Client: The target is acyl-activating enzyme 5, peroxisomal-related: MEELKPMPPSSCPLTPLGFLERAATVYGDCPSIIYNNTTYTWSHTHRRCLKVASSLSSNGIRPGHVVSVVAPNVPAMYELQFAVPMSGAILNNINTRLDARTISIILRHGESKLVFVDYLSLDVIREALSLFPPETPCPTLVVITEDEEEAPPPSLSVDVCTYESMVERGDPEFKWVQPQSEWDPVV

The starting minibinder is: GHPFFDFSEFDDDEFMIRLMAPEGRGDFQFNFPDGYSVVYDAENDRASLYDPDGNLLMRHDFDN

Backbone model:
Amino acid sequence: MEELKPMPPSSCPLTPLGFLERAATVYGDCPSIIYNNTTYTWSHTHRRCLKVASSLSSNGIRPGHVVSVVAPNVPAMYELQFAVPMSGAILNNINTRLDARTISIILRHGESKLVFVDYLSLDVIREALSLFPPETPCPTLVVITEDEEEAPPPSLSVDVCTYESMVERGDPEFKWVQPQSEWDPVV
Amino acid sequence: GHPFFDFSEFDDDEFMIRLMAPEGRGDFQFNFPDGYSVVYDAENDRASLYDPDGNLLMRHDFDN
């Protein structure tokens, strides 16, 4: 068999989670993200990722559940690339430029349990959810805002959680496990 | 280079695609620990990759 074959991760693969742990451990005080006029460090980014992963678990997200993200390139979007896998969930990034019909199909096909949505995409996501058949469970919505005090549009008539509230309520000591290492009994 | 991270050894195509094809709402910069950076200029809808010395390695204009 000399054709191209998938290689399993080496004993030291640089996956997104491995990358984050190394960056926080070795380069914790170095800038990770600069967004407009705000600078985040790798230590700060790592802490926020742990807190979000913890909050996903507290909100009933279990390994194997699908969590979708509809967001532009803001700090929350990059944090979610780490935090969703840290919770054991499957990350599903959805392009913000897709129409509501397409997003509705993607969310239903993937059986997304929770959707992080940027406030600028909230109306499109609300429309996508309105296209769900009556018997299909809708995902929980978590809105990404620029200001944690900014209220989401009153489009769903339910309490809509914000991303920053998940960060605030999360546990920075969250213990995550890589999906393929559950049976490692060693120290 | 850095003793614990080498940009050329980073092997996650999906993450790199997100970095280099941003759907930006504002200016952002992502810094790799080894000094490489990706800079998105929202006014010009442009992403740029820089090496640790600040030399431009790649630039993509999305809707200029």
């Amino acid at each position: 068999m000399e054709e191209l074959k998938p290689m399993p991760p080496s004993s030291c693969p640089l996956t997104p989670l491995g990358f984050l742990e190394r960056a926080a451990t070795v380069y914790g005080d170095c800038p990770s993200i600069i967004y407009n006029n705000t600078t985040y460090t790798w230590s700060h980014t790592h802490r926020r990722c742990l807190k979000v992963a913890s909050s996903l678990s507290s909100n009933g997200i279990r390994p194997g559940h699908v969590v979708s993200v509809v967001a532009p390139n803001v700090p929350a979007m990059y944090e979610l690339q780490f935090a969703v896998p840290m919770s054991g969930a499957i990350l599903n990034n959805i392009n913000t430029r897709l129409d509501a019909r397409t997003i509705s199909i993607i969310l239903r096909h993937g059986e997304s349990k929770l959707v992080f949505v940027d406030y600028l995409s909230l109306d499109v996501i609300r429309e996508a959810l309105s296209l769900f058949p009556p018997e299909t469970p809708c995902p929980t919505l978590v809105v990404i805002t620029e200001d944690e005090e900014e209220a989401p549009p009153p489009s769903l008539s339910v309490d809509v959680c914000t991303y920053e509230s998940m960060v605030e309520r999360g546990d920075p000591e969250f213990k995550w496990v890589q999906p393929q290492s559950e049976w490692d009994p060693v120290v | 280079g850095h003793p614990f991270f080498d940009f050329s050894e980073f092997d996650d195509d999906e993450f790199m695609i997100r970095l280099m094809a941003p759907e930006g709402r504002g200016d952002f910069q992502f810094n790799f620990p080894d000094g490489y950076s990706v800079v998105y200029d929202a006014e010009n809808d442009r992403a740029s990759l820089y090496d640790p010395d600040g030399n431009l390695l790649m630039r993509h204009d999305f809707d200029n």

Consultant: Every structure and binding outcome here comes from prediction rather than measurement.

Client: How does the binder mutation Glu23→Ser affect affinity?

Consultant: No discernible effect is predicted. The pose shifts, but this loop position keeps its backbone hydrogen bond to target Asn73, which needs no particular side chain. The starting design remains the parent.

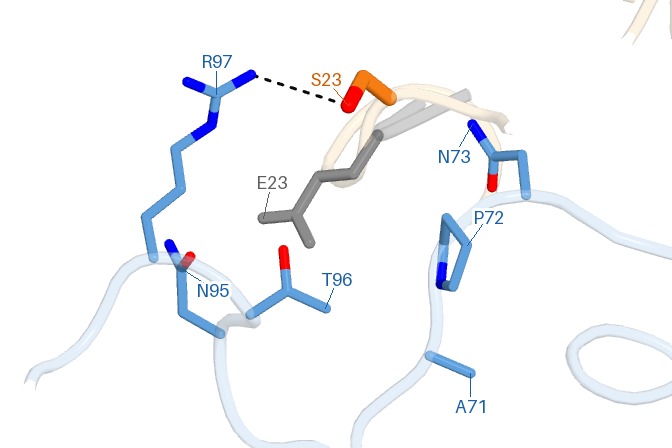
Glu23→Ser near target Asn73, Thr96 and Arg97, with the old side chain gray, the new one orange and target residues blue. Throughout, dashed lines are the polar contacts of just the one model drawn; only those that persist from model to model count as bonds in the text.

Client: Does Asp27→Leu + Asn31→Val weaken or strengthen binding?

Consultant: It weakens predicted binding, so the parent stays. Binder Asp27 and Asn31 pair backbone to backbone with target Asn36 and Ser32. The candidate cannot be placed reliably, and neither mutation can be singled out.

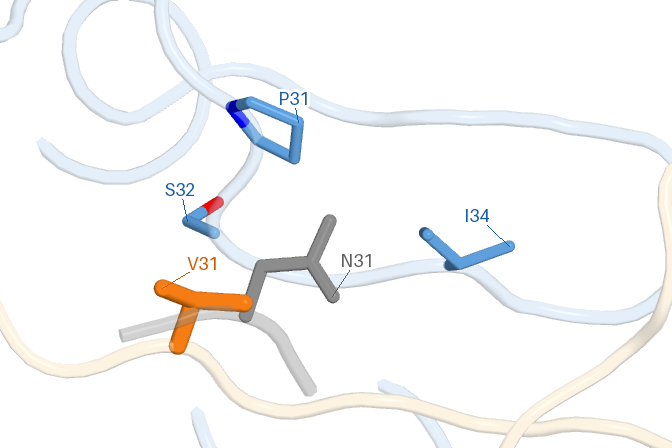
Asn31→Val beside target Pro31, Ser32 and Ile34.

Client: If built, would Ser8→Glu + Asp11→Ala + Phe15→Tyr + Glu23→Thr beat the parent?

Consultant: Most likely yes, by prediction, and it becomes the parent. Binder positions 8, 11 and 15 make no steady contact before or after. Thr23 keeps the backbone pairing with target Asn73, adds a hydrogen bond to target Thr96 and rests against Arg97. That suggests a useful fit, but the pose shifts and the credit belongs to the whole set.

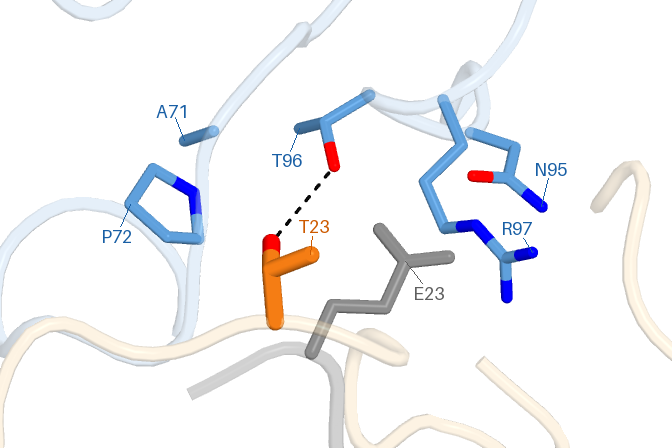
Glu23→Thr near target Asn95, Thr96 and Arg97.

Client: Is the effect of Arg25→Asp positive, negative or null?

Consultant: Strongly negative in the prediction. Binder Arg25 forms salt bridges with target Asp118 and Glu146 and lies against Tyr119 and Leu120. No dependable pose emerges with aspartate, which this acidic patch probably repels. Arg25 stays.

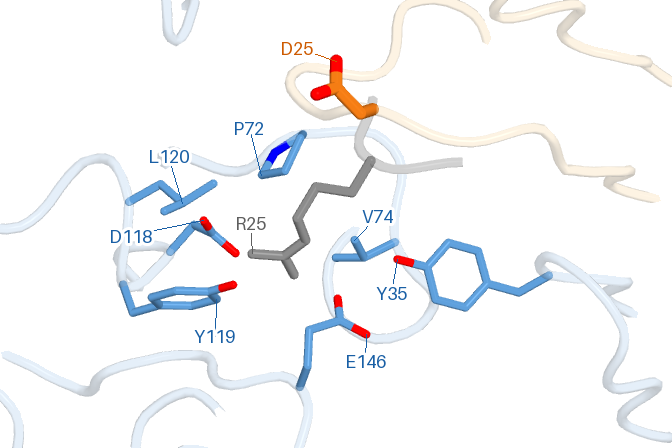
Arg25→Asp overlaid on the parent's pose, near target Asp118 and Glu146.

Client: Is binding preserved, improved or reduced after Met20→Phe + Arg25→Ile?

Consultant: Predicted binding is greatly reduced, and the pair is dropped. In the parent, Met20 touches target Tyr78. The new pose is uncertain, but isoleucine cannot replace the salt bridges of binder Arg25. The bulkier Phe20 may also contribute.

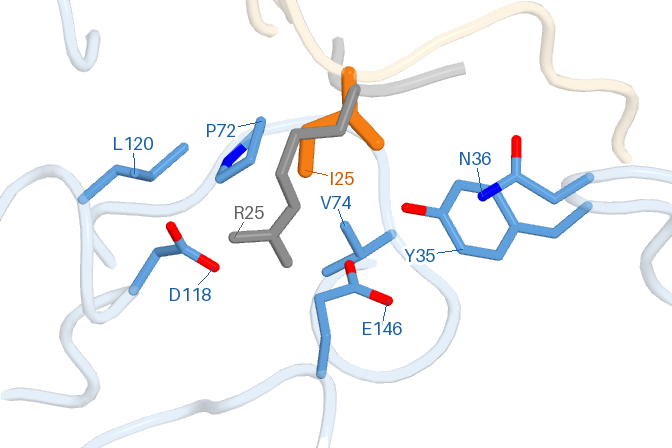
Arg25→Ile near target Asp118, Leu120 and Glu146.

Client: Quick check on Asp63→Glu: gain, loss or wash?

Consultant: A predicted loss, so Asp63 stays. This binder loop residue bonds to target Arg97 through its backbone, and the candidate has no trustworthy pose. Glutamate keeps both backbone and charge, so the contacts don't explain the result.

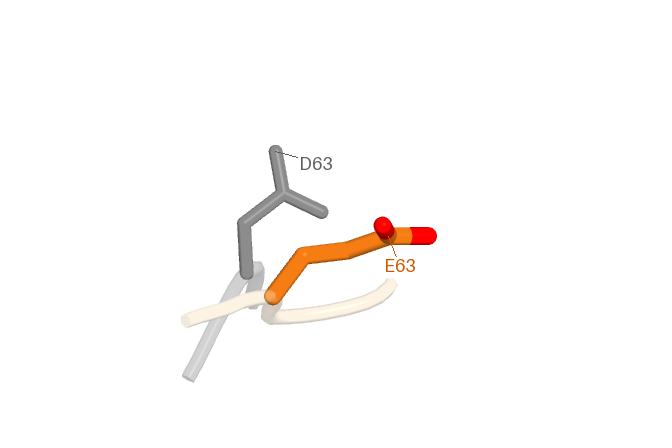
Asp63→Glu overlaid on the parent's pose, with no target residue close enough to draw.

Client: What does Phe5→Gln + Phe30→Lys do to affinity?

Consultant: Computed affinity decreases, and the parent stands. Binder Phe5 has no steady contact at this stage, while Phe30 rests against target Trp42. The candidate's placement is unclear; putting a charge beside that aromatic ring is a plausible cost, though it isn't tested alone.

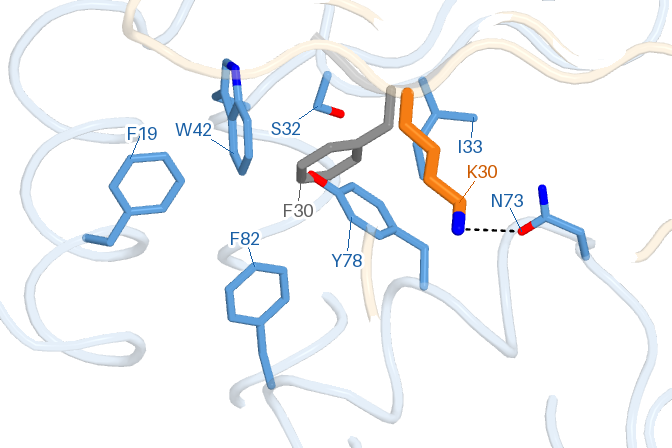
Phe30→Lys among target Phe19, Trp42, Tyr78 and Phe82.

Client: Does Thr23→Val + Phe30→Gln weaken or strengthen binding?

Consultant: It sharply weakens predicted binding, leaves no reliable pose and is discarded. Valine lacks the hydroxyl that binder Thr23 offers target Thr96, and glutamine removes the ring that meets target Trp42. Either loss could matter.

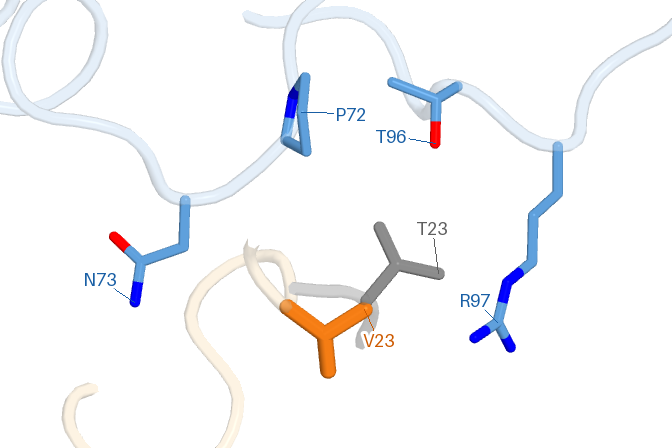
Thr23→Val near target Asn73, Thr96 and Arg97.

Client: Would a Phe28→Ile candidate outdo the parent?

Consultant: The prediction says yes, making it the new parent. On the binder's first strand, Ile28 touches the same target residues as phenylalanine: Ile33, Tyr35, Asn73, Val74, Pro75 and Tyr78. Binder Phe30 now reaches target Tyr78 too. The smaller, branched side chain may fill this hydrophobic site while letting its neighbor settle closer.

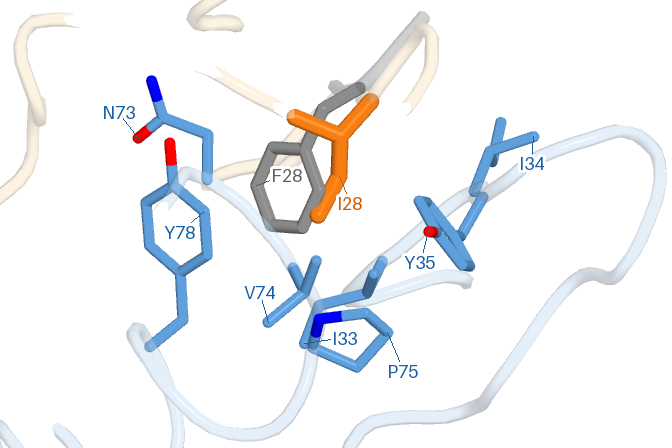
Phe28→Ile among target Ile33, Tyr35, Pro75 and Tyr78.

Client: Is Arg18→Ile + Arg25→Ser + Asn31→Asp + Tyr40→Phe positive, negative or null for affinity?

Consultant: Heavily negative, as modelled, so none is kept. In the parent, Arg18 grazes target Met77 and Asn93, Asn31 pairs with target Ser32, and Tyr40 touches target Asn73. Losing the binder's Arg25 salt bridges is a likely cause, but without a credible pose or separate tests that remains an inference.

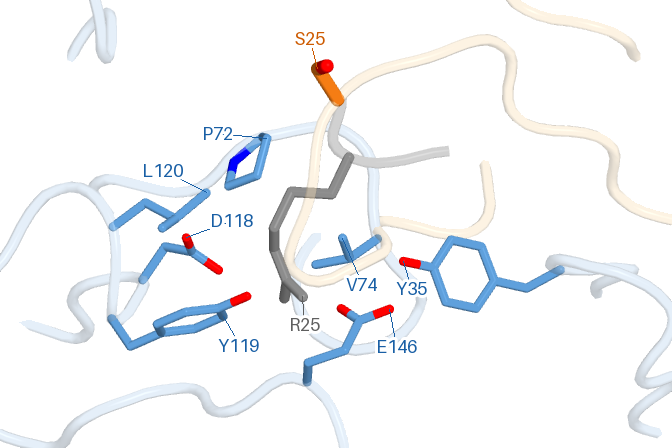
Arg25→Ser overlaid on the parent's pose, near target Asp118 and Glu146.

Client: Does Gly24→Asn preserve, improve or reduce binding?

Consultant: It greatly reduces predicted binding, and glycine stays. Binder Gly24 only brushes target Pro72 and Asn73, and the candidate has no clear placement. Perhaps the loop needs a backbone shape or tight clearance that glycine allows.

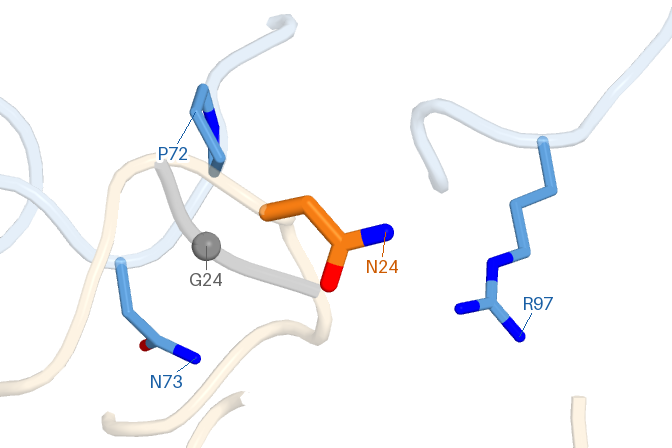
Gly24→Asn overlaid on the parent's pose, near target Pro72, Asn73 and Arg97.

Client: Phe10→Pro: gain, loss or wash?

Consultant: A predicted wash, leaving the parent unchanged. Binder Phe10's light touch on target Phe19 disappears and the pose shifts. Binder Phe32 also leaves that residue, while binder Phe4 and Asn64 pick up target Phe82 and Arg97, possibly compensating.

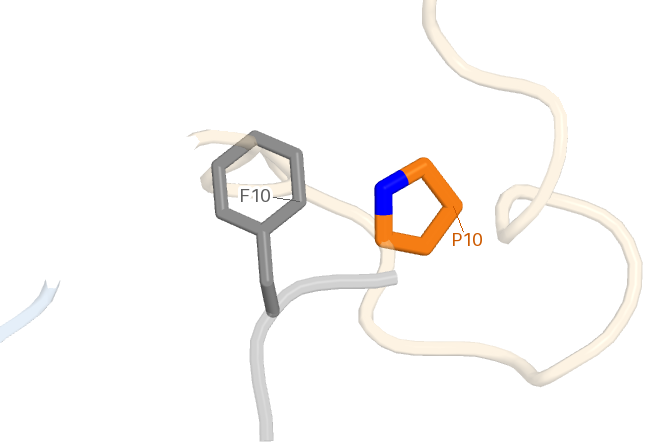
Phe10→Pro with the parent overlaid on the new pose and no target residue close enough to draw.

Client: How does Pro33→Arg + Asp45→Pro affect affinity?

Consultant: Expected affinity falls steeply, with no reliable pose, and both are dropped. Binder Pro33 nestles among target Phe19, Ala23, Tyr27 and Trp42, probably a poor home for a long, charged side chain. Proline at binder position 45 removes a salt bridge to target Arg97 and may also distort its own strand.

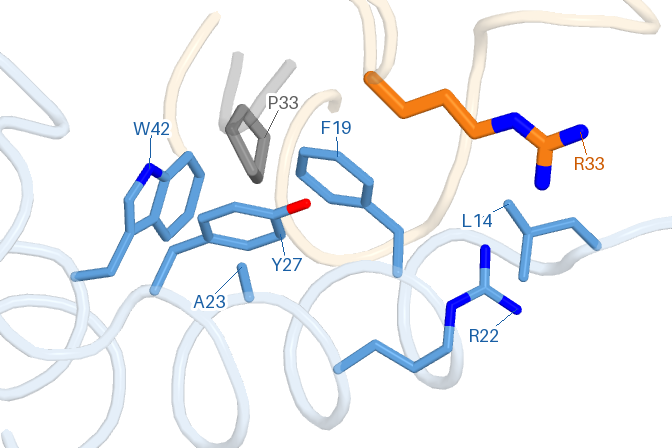
Pro33→Arg overlaid on the parent's pose, among target Phe19, Ala23, Tyr27 and Trp42.

Client: Does Leu19→Lys + Gly26→Leu strengthen or weaken binding?

Consultant: It weakens modelled binding severely, so the parent holds. Binder Leu19 lies against target Tyr78, and Gly26 skims target Tyr35, Asn36 and Asn73. The new contacts are uncertain; a buried charge or a crowded loop could be responsible.

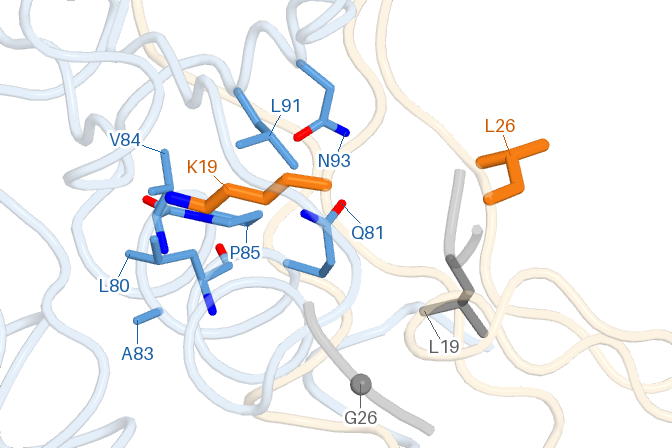
Leu19→Lys + Gly26→Leu overlaid on the parent's pose, with target Leu80, Gln81, Leu91 and Asn93.

Client: Would Asp45→Leu beat the parent?

Consultant: Probably not; they are predicted to be even, and Asp45 stays. The salt bridge to target Arg97 goes, so it appears dispensable. As the pose shifts, binder Met20 takes over from Leu19 against target Tyr78.

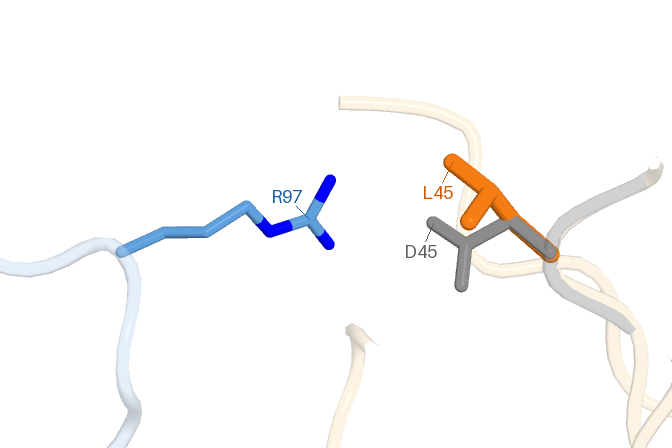
Asp45→Leu near target Arg97.

Client: Is the effect of Asp12→Met + Pro22→Glu positive, negative or null?

Consultant: Positive in the prediction, and both are carried forward. Binder position 12, a helix site previously without steady contact, now meets target Phe19. Where Pro22 only grazed the target, Glu22 lies against target Pro72 and hydrogen-bonds to Thr96 and, through its own backbone, Asn73. The pose shifts, bringing binder Glu8 and Ala11 into contact too. Hydrophobic packing and polar bonding may both help.

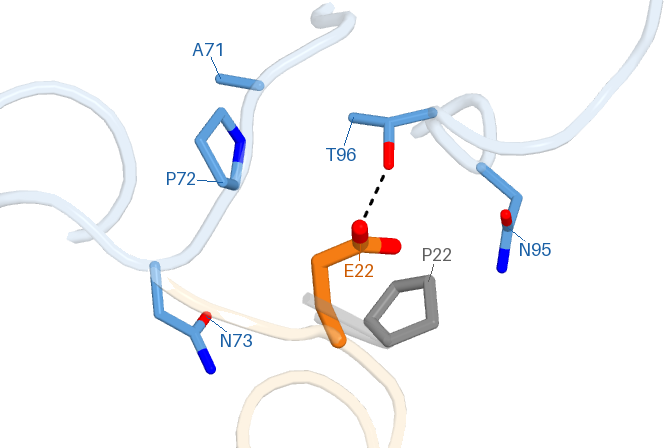
Pro22→Glu near target Pro72, Asn73 and Thr96.

Client: Is binding preserved, improved or reduced with Phe32→Trp?

Consultant: Predicted binding improves, giving a new parent. Binder Phe32 hardly reaches target Trp42 and Tyr78, whereas Trp32 sits against target Phe19 and Phe82. The larger ring probably fills this aromatic patch better. Binder Phe5 also settles onto target Leu14, Gly18 and Phe19, while binder Glu8 and Ala11 lose their contacts.

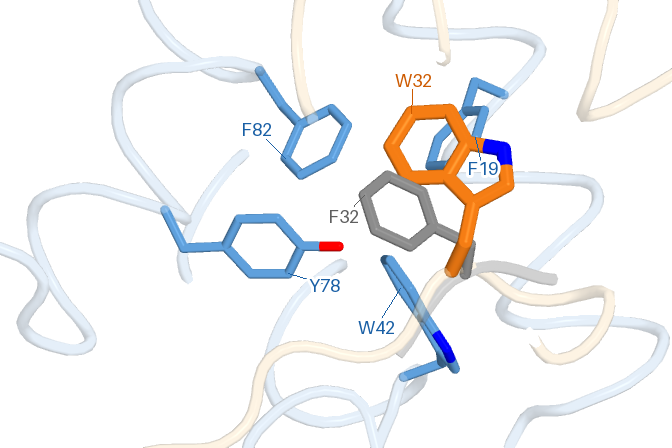
Phe32→Trp among target Phe19, Trp42, Tyr78 and Phe82.

Client: Gain, loss or wash for Gly26→Tyr + Asn31→Val?

Consultant: A computed loss, so neither is kept. Binder Tyr26 leans on target Tyr35, Pro72 and Val74, where glycine made little contact. Val31 keeps the backbone pairing with target Ser32 but loses asparagine's hydrogen bond to the backbone of target Pro31. The pose shifts, and binder Phe5 leaves target Leu14, Gly18 and Arg22. Those losses may outweigh the added packing.

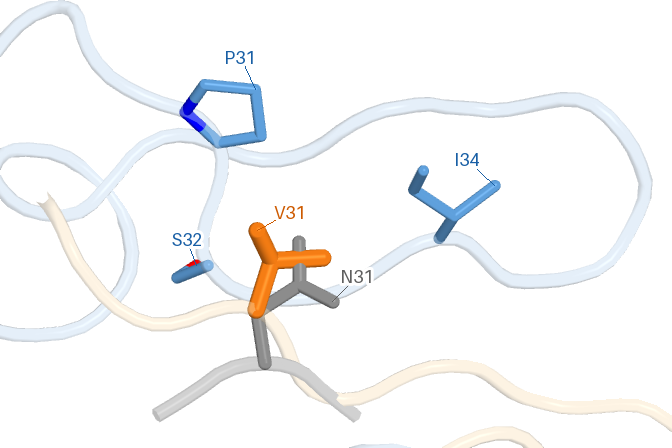
Asn31→Val beside target Pro31, Ser32 and Ile34.

Client: Which design comes out best?

Consultant: The one carrying Ser8→Glu + Asp11→Ala + Asp12→Met + Phe15→Tyr + Pro22→Glu + Glu23→Thr + Phe28→Ile + Phe32→Trp. It is predicted to bind far better than the start, with a confidently modelled interface.

Its sequence is: GHPFFDFEEFAMDEYMIRLMAETGRGDIQFNWPDGYSVVYDAENDRASLYDPDGNLLMRHDFDN

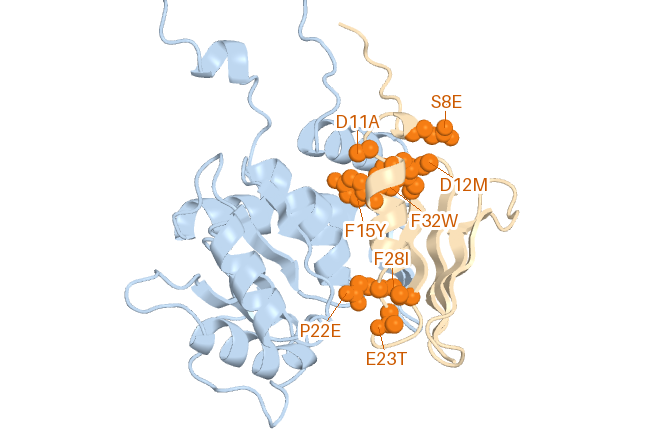
The final complex, with the target pale blue, the binder pale orange and side chains that differ from the start as orange spheres.

Client: What does this target want from a binder?

Consultant: The predictions favor a strand-like edge, with binder positions 27, 29 and 31 pairing to the backbone of target Asn36, Ile34 and Ser32. Alongside them, they favor hydrophobic binder residues sized to each site: Ile28 by target Tyr35 and Pro75, Phe30 by target Tyr78, Trp32 by target Phe19 and Phe82, and Pro33 by target Tyr27 and Trp42. Binder Phe5, Phe7 and Phe10 add further cover around target Phe19.

In the binder's loop, they favor positively charged Arg25 facing target Asp118 and Glu146, hydrogen-bonding Glu22 and Thr23 near target Asn73 and Thr96, and glycine at 24.

The clearest things to avoid are an acidic residue at binder position 25 and asparagine at 24. On evidence from combined mutations only, the predictions also disfavor neutral replacements for Arg25, polar residues at 30, positive charges at 19 or 33, bulk at 26 and replacing Asn31.